This site asks a binder to satisfy the polar side chains and backbone of loops while also covering aliphatic and aromatic groups on neighbouring strands, amid charges of both signs. The target is a protein kinase domain-containing protein from a bony vertebrate, possibly just one domain of it, and the binder is an antibody Fv. Every structure and outcome here is a computed view of the interface, not a laboratory measurement.

Target sequence: LFQLVILVFTMELFKQQDVEDFYEVGEELGSGQFAIVKQCRERSSGLDYAAKFIKKRQSLASSRGVRREDIEREVTILQQVQHPNIVTLHDVYENRTDVVLILEL

Starting design: VH: QVQLQESGPGLVAPSQSLSITCTVSGFSLTSYEVNWVRQPPGKGLEWLGMIWHSGRTSYNSALKSRLSISKDNSKSQVFLKMNSLHTDDTARYYCARLERASLAYWGQGTTVTVSS VL: DIVLTQSPASLSASVGETVTITCRASGNISNSLAWYQQKQGKSPQLLVYYADKLADGVPSRFSGSGSGTQYSLKINSLQPDDFGSYYCQHSSRRSLTFGGGTKLEIK

Binder residues carry HC or LC, for heavy or light chain, and unprefixed residues belong to the target. Numbering runs sequentially along each chain rather than by an antibody scheme. Each variant is built from and compared with the parent, the best design so far.

## Variant 1: HC 31

Isoleucine goes in place of HC Ser31, a CDR-H1 residue that only grazes Ser44. The replacement produces roughly equivalent predicted binding, so the parent stays.

The new residue's backbone hydrogen-bonds to Ser44, HC His53 reaches His90 and Asp91, and HC Arg56 meets Thr88. These additions bring no clear benefit, and the contacts do not show why.

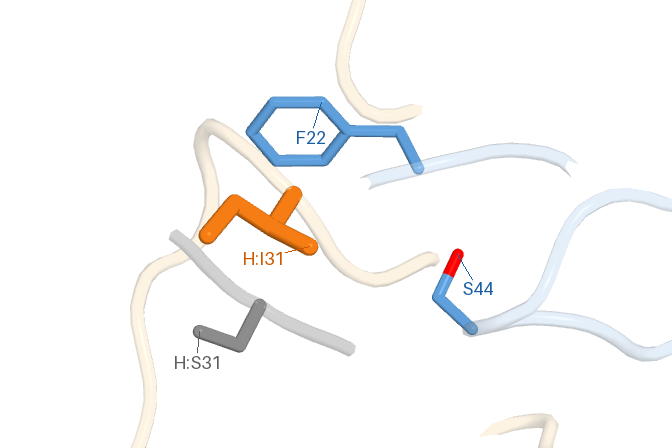
Isoleucine in place of HC Ser31 near Phe22 and Ser44, with the old side chain gray, the new one orange and target residues blue. Dashes in these pictures mark polar contacts in a single prediction; a bond that most other predictions lack is treated as absent in the text.

## Variant 2: HC 101 and LC 93

Methionine goes in place of HC Ala101, which hydrogen-bonds to Ser45 backbone to backbone, and tyrosine in place of LC Arg93, which lies against Tyr49, Glu104 and Leu105 and bonds to the Leu105 backbone. This yields a binder predicted to grip less firmly, and it is dropped.

No reliable pose emerges. Methionine may crowd a close backbone approach, or tyrosine may fit poorly where flexible arginine lay.

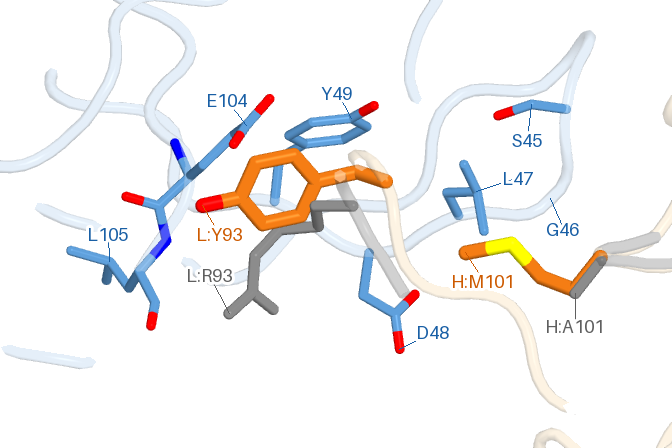
LC Tyr93 and HC Met101 overlaid on the parent's pose, near Ser45 to Tyr49, Glu104 and Leu105.

## Variant 3: HC 100 and LC 93

Glutamine goes in place of HC Arg100, whose backbone pairs with that of Ser45, and proline in place of LC Arg93, which contacts Tyr49, Glu104 and Leu105. The pair makes the binder superior in predicted binding, and this becomes the parent.

HC Gln100 keeps the backbone bond, while LC Pro93 rests on Tyr49 and Glu104 but leaves Leu105. Proline may stiffen CDR-L3, or shedding positive charge may help; neither replacement can be credited separately.

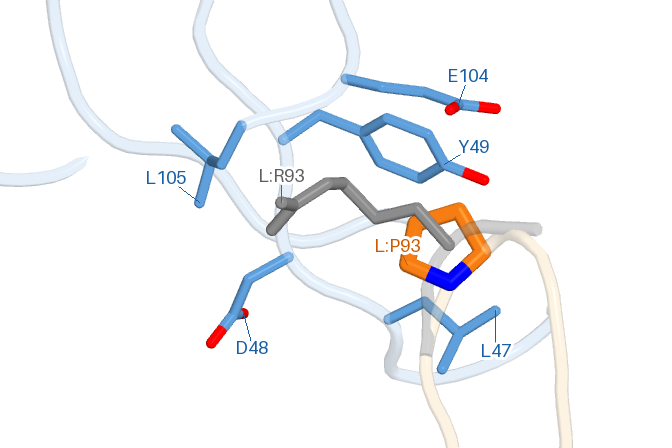
Proline in place of LC Arg93, beside Leu47, Asp48, Tyr49, Glu104 and Leu105.

## Variant 4: HC 52 and HC 98

Lysine goes in place of HC Trp52, which sits against His90 in this parent, and methionine in place of HC Leu98, which covers Ser45 and Leu47. Together they produce far looser predicted binding, and the parent stands.

The complex has no dependable pose. Trading a broad aromatic ring for a flexible, charged chain plausibly removes the surface that His90 rests on.

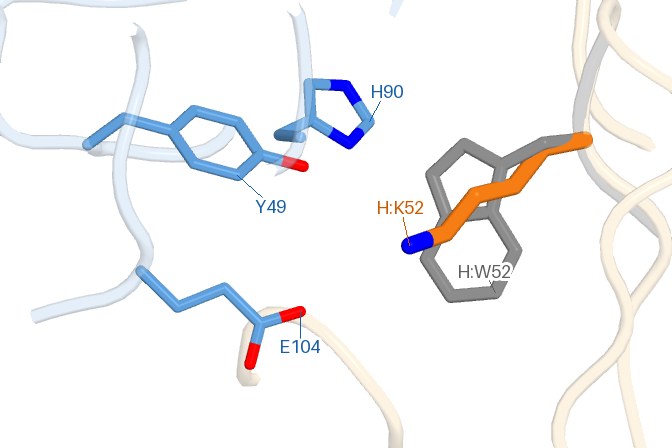
HC Lys52 superimposed on the parent's pose, with Tyr49, His90 and Glu104.

## Variant 5: HC 98

Methionine in place of HC Leu98, the CDR-H3 residue over Ser45 and Leu47, is now the only replacement. The resulting binder is predicted to grip more firmly and takes over as parent.

HC Met98 covers the same residues, and HC Glu33 now lies against Ser45, hydrogen-bonding to its backbone and to Ser44. An unbranched side chain may let this target loop settle closer. The result also points to lysine as the liability in variant 4.

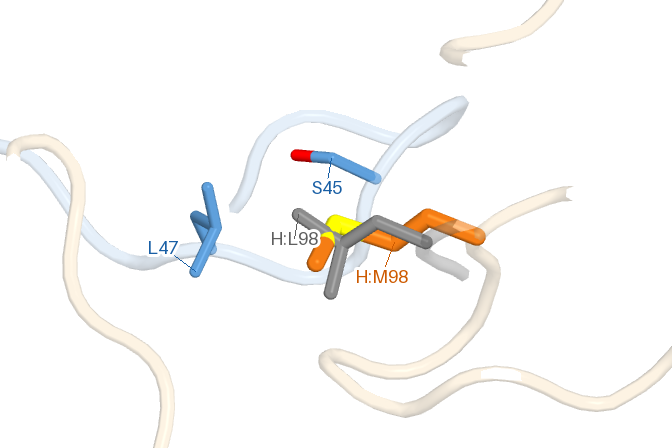
Methionine in place of HC Leu98, next to Ser45 and Leu47.

## Variant 6: HC 101 and LC 93

Serine goes in place of HC Ala101, a backbone partner of Ser45, and isoleucine in place of LC Pro93, which rests on Tyr49 and Glu104. For binding, the variant is predicted to be far inferior, and it is set aside.

Both positions keep their contacts, and HC Ser101 adds a hydrogen bond to the Gly46 backbone. The contacts do not explain so large a drop.

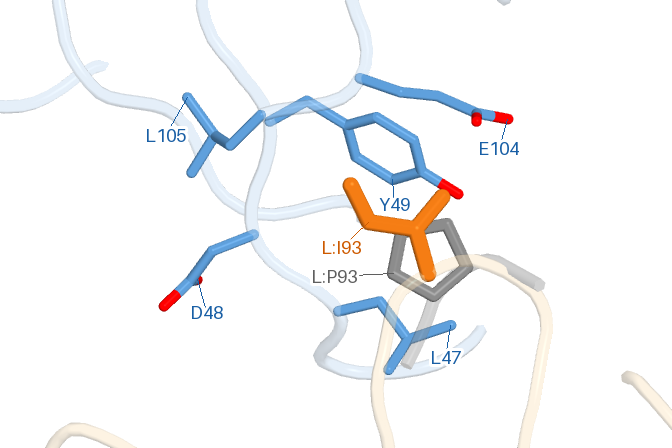
Isoleucine in place of LC Pro93, with Leu47, Asp48, Tyr49, Glu104 and Leu105.

## Variant 7: LC 91 and LC 93

Alanine goes in place of LC Ser91, which brushes Leu47, and histidine in place of LC Pro93, which lies on Tyr49 and Glu104. These produce tighter predicted binding, and both are carried into the new parent.

LC His93 keeps that packing and hydrogen-bonds to Glu104 and, through its backbone, to Tyr49. LC Ala91 still just brushes Leu47, which HC Trp52 now covers. Histidine plausibly helps by combining a flat ring with polar nitrogens, though alanine may contribute.

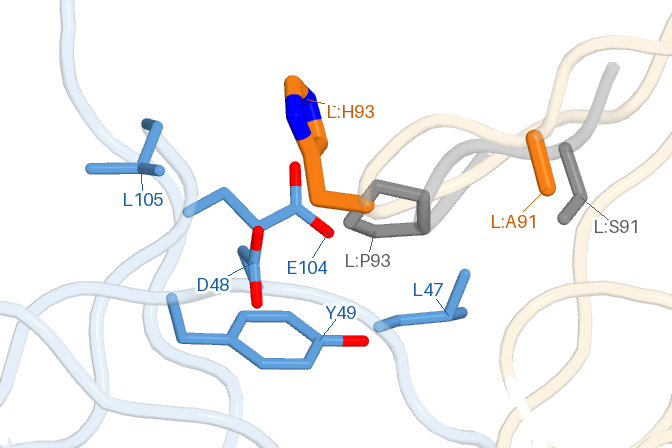
LC His93 and LC Ala91 beside Leu47, Asp48, Tyr49, Glu104 and Leu105.

## Variant 8: HC 31 and HC 52

Tyrosine goes in place of HC Ser31, at the fringe of Ser44, and leucine in place of HC Trp52, which covers Leu47 and His90 and hydrogen-bonds to Glu42. The modelled grip is less firm, so the parent is kept.

HC Tyr31 reaches Phe22 and Ser44, but HC Leu52 hardly meets His90. HC Glu33 loses Ser45, and HC Arg56 stops packing against His90. Leucine lacks tryptophan's breadth and ring NH, a loss that probably outweighs the peripheral gains.

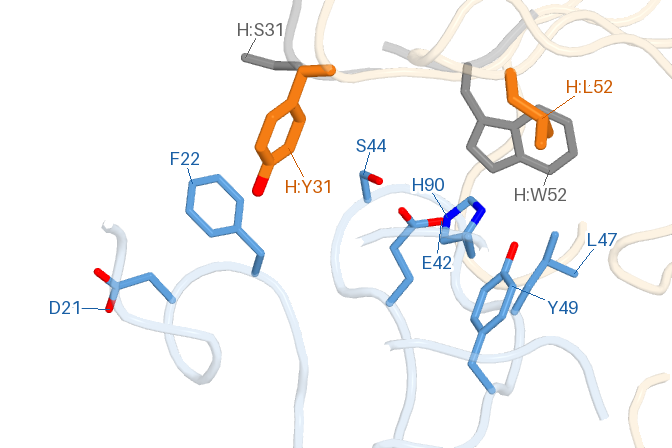
HC Leu52 and HC Tyr31 with Asp21, Phe22, Glu42, Ser44, Leu47, Tyr49 and His90.

## Variant 9: HC 33 and LC 93

Glutamine goes in place of HC Glu33, which bonds to Ser44 and Ser45 near the like-charged Glu42, and valine in place of LC His93, which packs against and bonds to Tyr49 and Glu104. The pair presumably makes an inferior binder, by prediction, and is not retained.

HC Gln33 only skims Ser45 and Leu47, LC Val93 packs without hydrogen bonds, and HC Trp52 loses Glu42 and Leu47. Any relief from charge repulsion seems too small to repay the lost bonds.

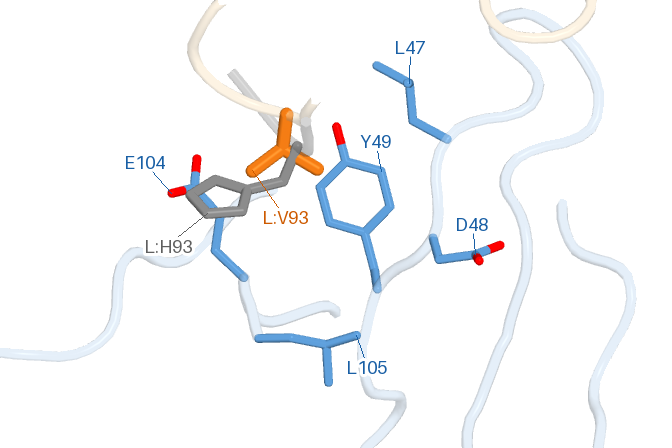
Valine in place of LC His93, near Leu47, Asp48, Tyr49, Glu104 and Leu105.

## Variant 10: LC 91

Valine goes in place of LC Ala91, which makes slight contact with Leu47. It produces looser computed binding, leaving the parent unchanged.

LC Val91 packs against Leu47, but HC Trp52 and HC Met98 no longer do. LC His93 exchanges its Tyr49 bond for bonds to the Asp48 and Leu105 backbones. The branched side chain appears to displace better packing partners.

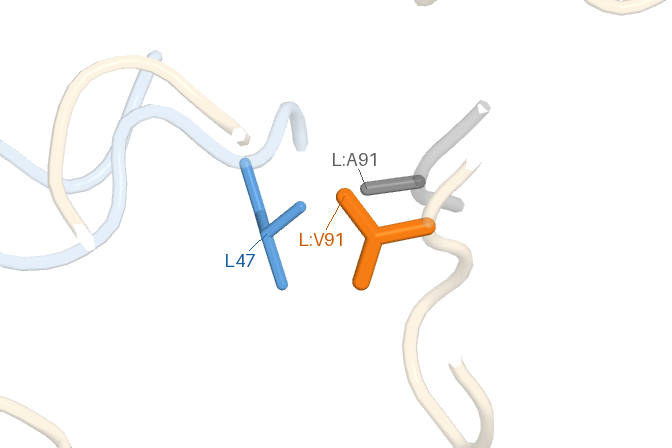
Valine in place of LC Ala91, next to Leu47.

## Variant 11: LC 91 and LC 92

Leucine goes in place of LC Ala91 and arginine in place of LC Ser92; both old residues sit at the edge of Leu47. This yields a binder expected to grip far less firmly, and it is discarded.

Its pose is too uncertain to read. Crowding around Leu47 would agree with the valine result, although arginine's bulk or charge could also be responsible.

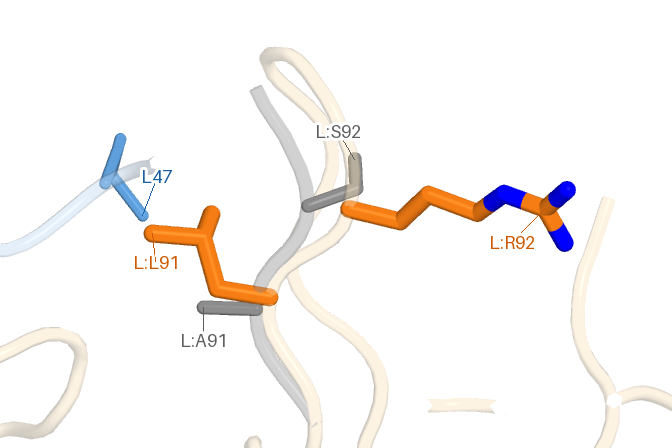
LC Leu91 and LC Arg92 overlaid on the parent's pose, beside Leu47.

## Variant 12: HC 98 and LC 50

Threonine goes in place of HC Met98, which covers Ser45 and Leu47, and phenylalanine in place of LC Tyr50, which lies against Arg41 and hydrogen-bonds to the Gly46 backbone. Predicted binding is far inferior, and the parent remains.

No trustworthy pose is found. Threonine may be too short and polar to cover Leu47, while phenylalanine lacks tyrosine's hydroxyl; their effects cannot be separated.

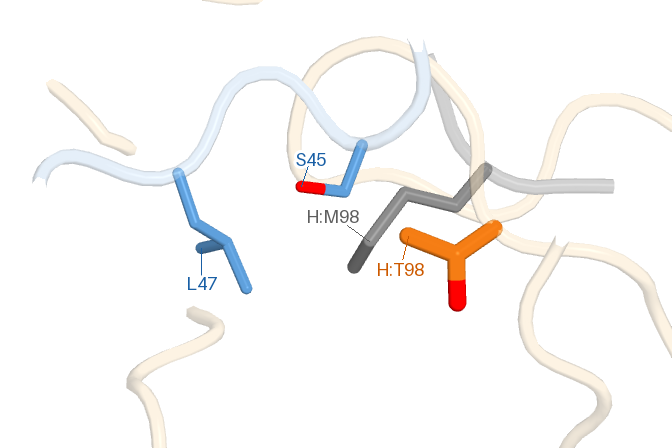
Threonine in place of HC Met98, with Ser45 and Leu47.

## Variant 13: LC 94

Tyrosine goes in place of LC Arg94, which hydrogen-bonds to Thr88 and lies along Glu104, forming a salt bridge. The replacement produces looser predicted binding and is not adopted.

LC Tyr94 scarcely reaches Glu104, though LC His93 gains contact with Leu105. A neutral ring cannot pair with the carboxylate as arginine does, which, with the lost Thr88 bond, likely explains the decline.

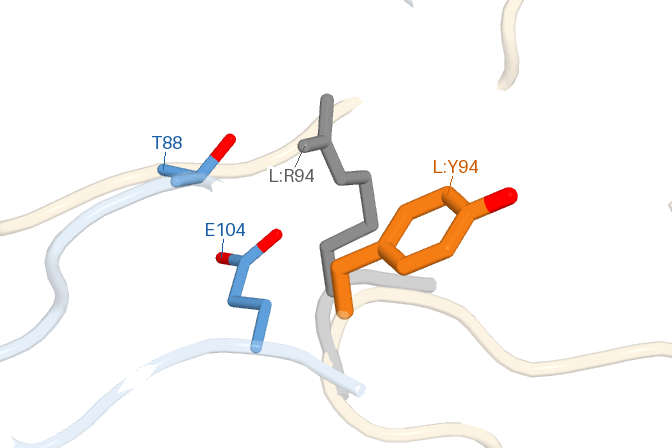
Tyrosine in place of LC Arg94, near Thr88 and Glu104.

## Variant 14: HC 32 and LC 50

Glutamine goes in place of HC Tyr32, which grazes Ser44, and tryptophan in place of LC Tyr50, the partner of Arg41 and the Gly46 backbone. This binder is predicted to grip about as firmly, so the parent stays.

HC Gln32 remains marginal, and LC Trp50 lies against Arg41 without bonding to Gly46. That bond seems dispensable, at least with a larger ring, which casts suspicion on threonine in variant 12.

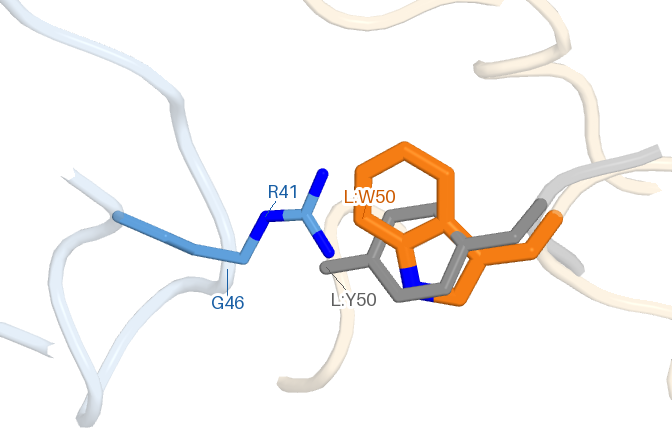
Tryptophan in place of LC Tyr50, beside Arg41 and Gly46.

## Variant 15: HC 33 and LC 93

Valine goes in place of HC Glu33, which bonds to Ser44 and Ser45, and proline in place of LC His93, which bonds to Tyr49 and Glu104. The variant is inferior in modelled binding and is dropped.

HC Val33 still packs against Ser45, and LC Pro93 against Tyr49 and Glu104, but neither makes hydrogen bonds. A new bond from HC Arg56 to His90 apparently does not compensate.

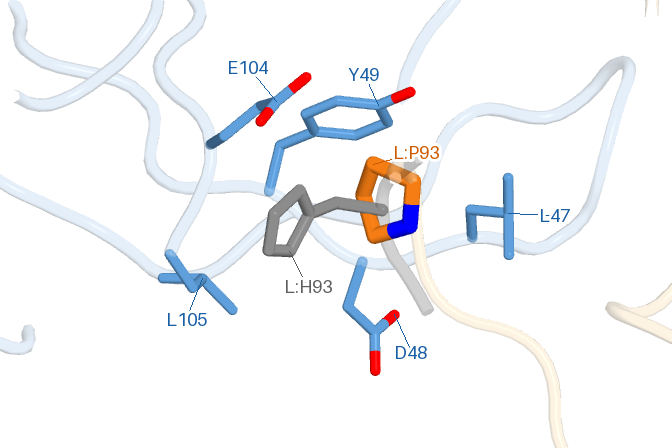
Proline in place of LC His93, with Leu47, Asp48, Tyr49, Glu104 and Leu105.

## Variant 16: LC 91 and LC 93

Valine goes in place of LC Ala91, at the edge of Leu47, and proline in place of LC His93, the partner of Tyr49 and Glu104. They produce looser predicted binding, and the parent holds.

LC Val91 again presses on Leu47 as HC Met98 leaves it, and HC Trp52 loses its Glu42 bond. Proline keeps the packing but has no NH to donate. Valine alone was already unfavorable, so proline's share is unclear.

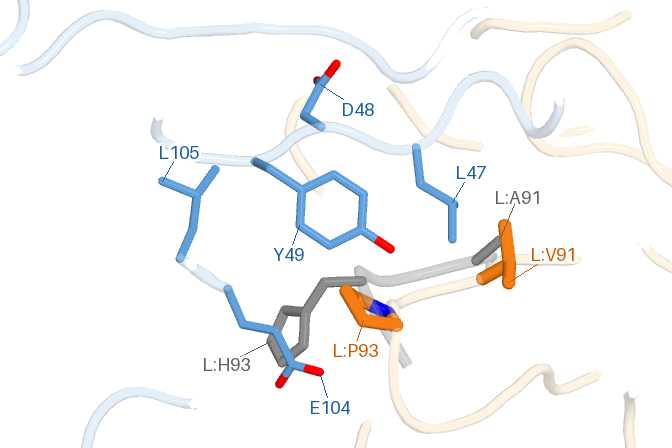
LC Pro93 and LC Val91 near Leu47, Asp48, Tyr49, Glu104 and Leu105.

## Variant 17: HC 33 and HC 56

Arginine goes in place of HC Glu33, which holds Ser44 and Ser45 close to Glu42, and aspartate in place of HC Arg56, which lies on His90 and bonds to the Leu89 backbone. The predicted grip is far less firm, and neither is kept.

No convincing pose results. Although arginine could complement Glu42, it cannot accept hydrogen bonds as glutamate does, and aspartate cannot donate to a backbone carbonyl. Either reversal could be the cause.

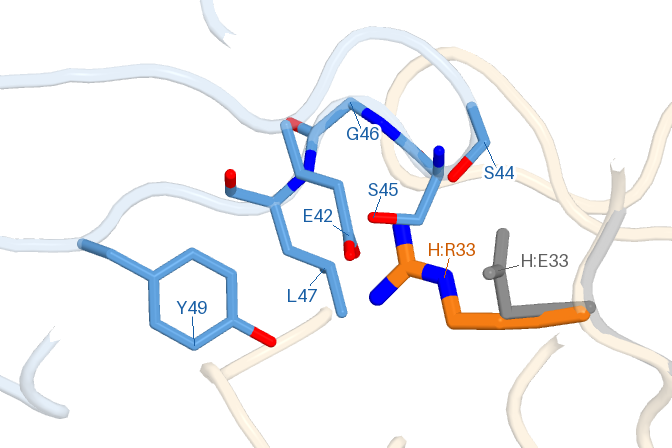
HC Arg33 superimposed on the parent's pose, with Glu42, Ser44, Ser45, Gly46, Leu47 and Tyr49.

## What the target wants

The best design is variant 7, carrying HC Met98, HC Gln100, LC Ala91 and LC His93. It is predicted to bind far better than the start, with moderate confidence in the interface.

Final design: VH: QVQLQESGPGLVAPSQSLSITCTVSGFSLTSYEVNWVRQPPGKGLEWLGMIWHSGRTSYNSALKSRLSISKDNSKSQVFLKMNSLHTDDTARYYCARMEQASLAYWGQGTTVTVSS VL: DIVLTQSPASLSASVGETVTITCRASGNISNSLAWYQQKQGKSPQLLVYYADKLADGVPSRFSGSGSGTQYSLKINSLQPDDFGSYYCQHASHRSLTFGGGTKLEIK

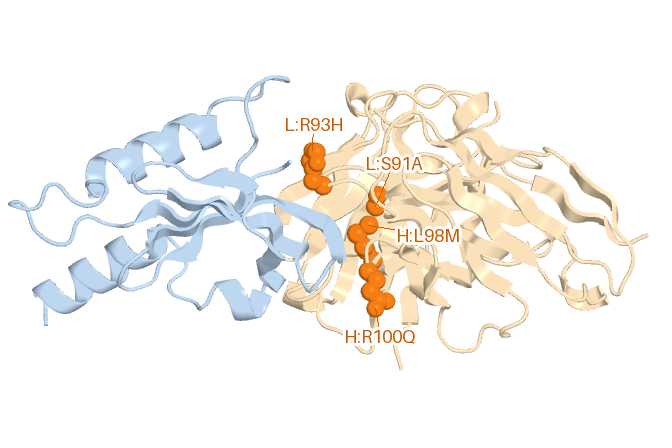
The whole final complex, with the target pale blue, the binder pale orange and side chains that differ from the start as orange spheres.

Around Ser44, Ser45 and Leu47, the predictions favor a hydrogen-bond acceptor at HC 33, glutamate despite nearby Glu42, and flexible, nonpolar methionine at HC 98. HC Gln100 and HC Ala101 hold Ser45 through their backbones. Near His90 they favor tryptophan at HC 52, which also serves Glu42 and Leu47, with HC Arg56 reaching Leu89.

On the light chain, they favor an aromatic ring at LC 50 against Arg41, a small residue at LC 91, histidine at LC 93 for Tyr49 and Glu104, and arginine at LC 94 for Glu104 and Thr88.

They argue against bulk at LC 91 and against losing the LC 94 salt bridge. Less directly, since the evidence comes from paired replacements, they disfavor giving up the ring at HC 52, shortening HC 98, enlarging HC 101, or trading the hydrogen bonds at HC 33 and LC 93 for nonpolar packing. Extra contacts around HC 31 bring no predicted gain in the variants tried.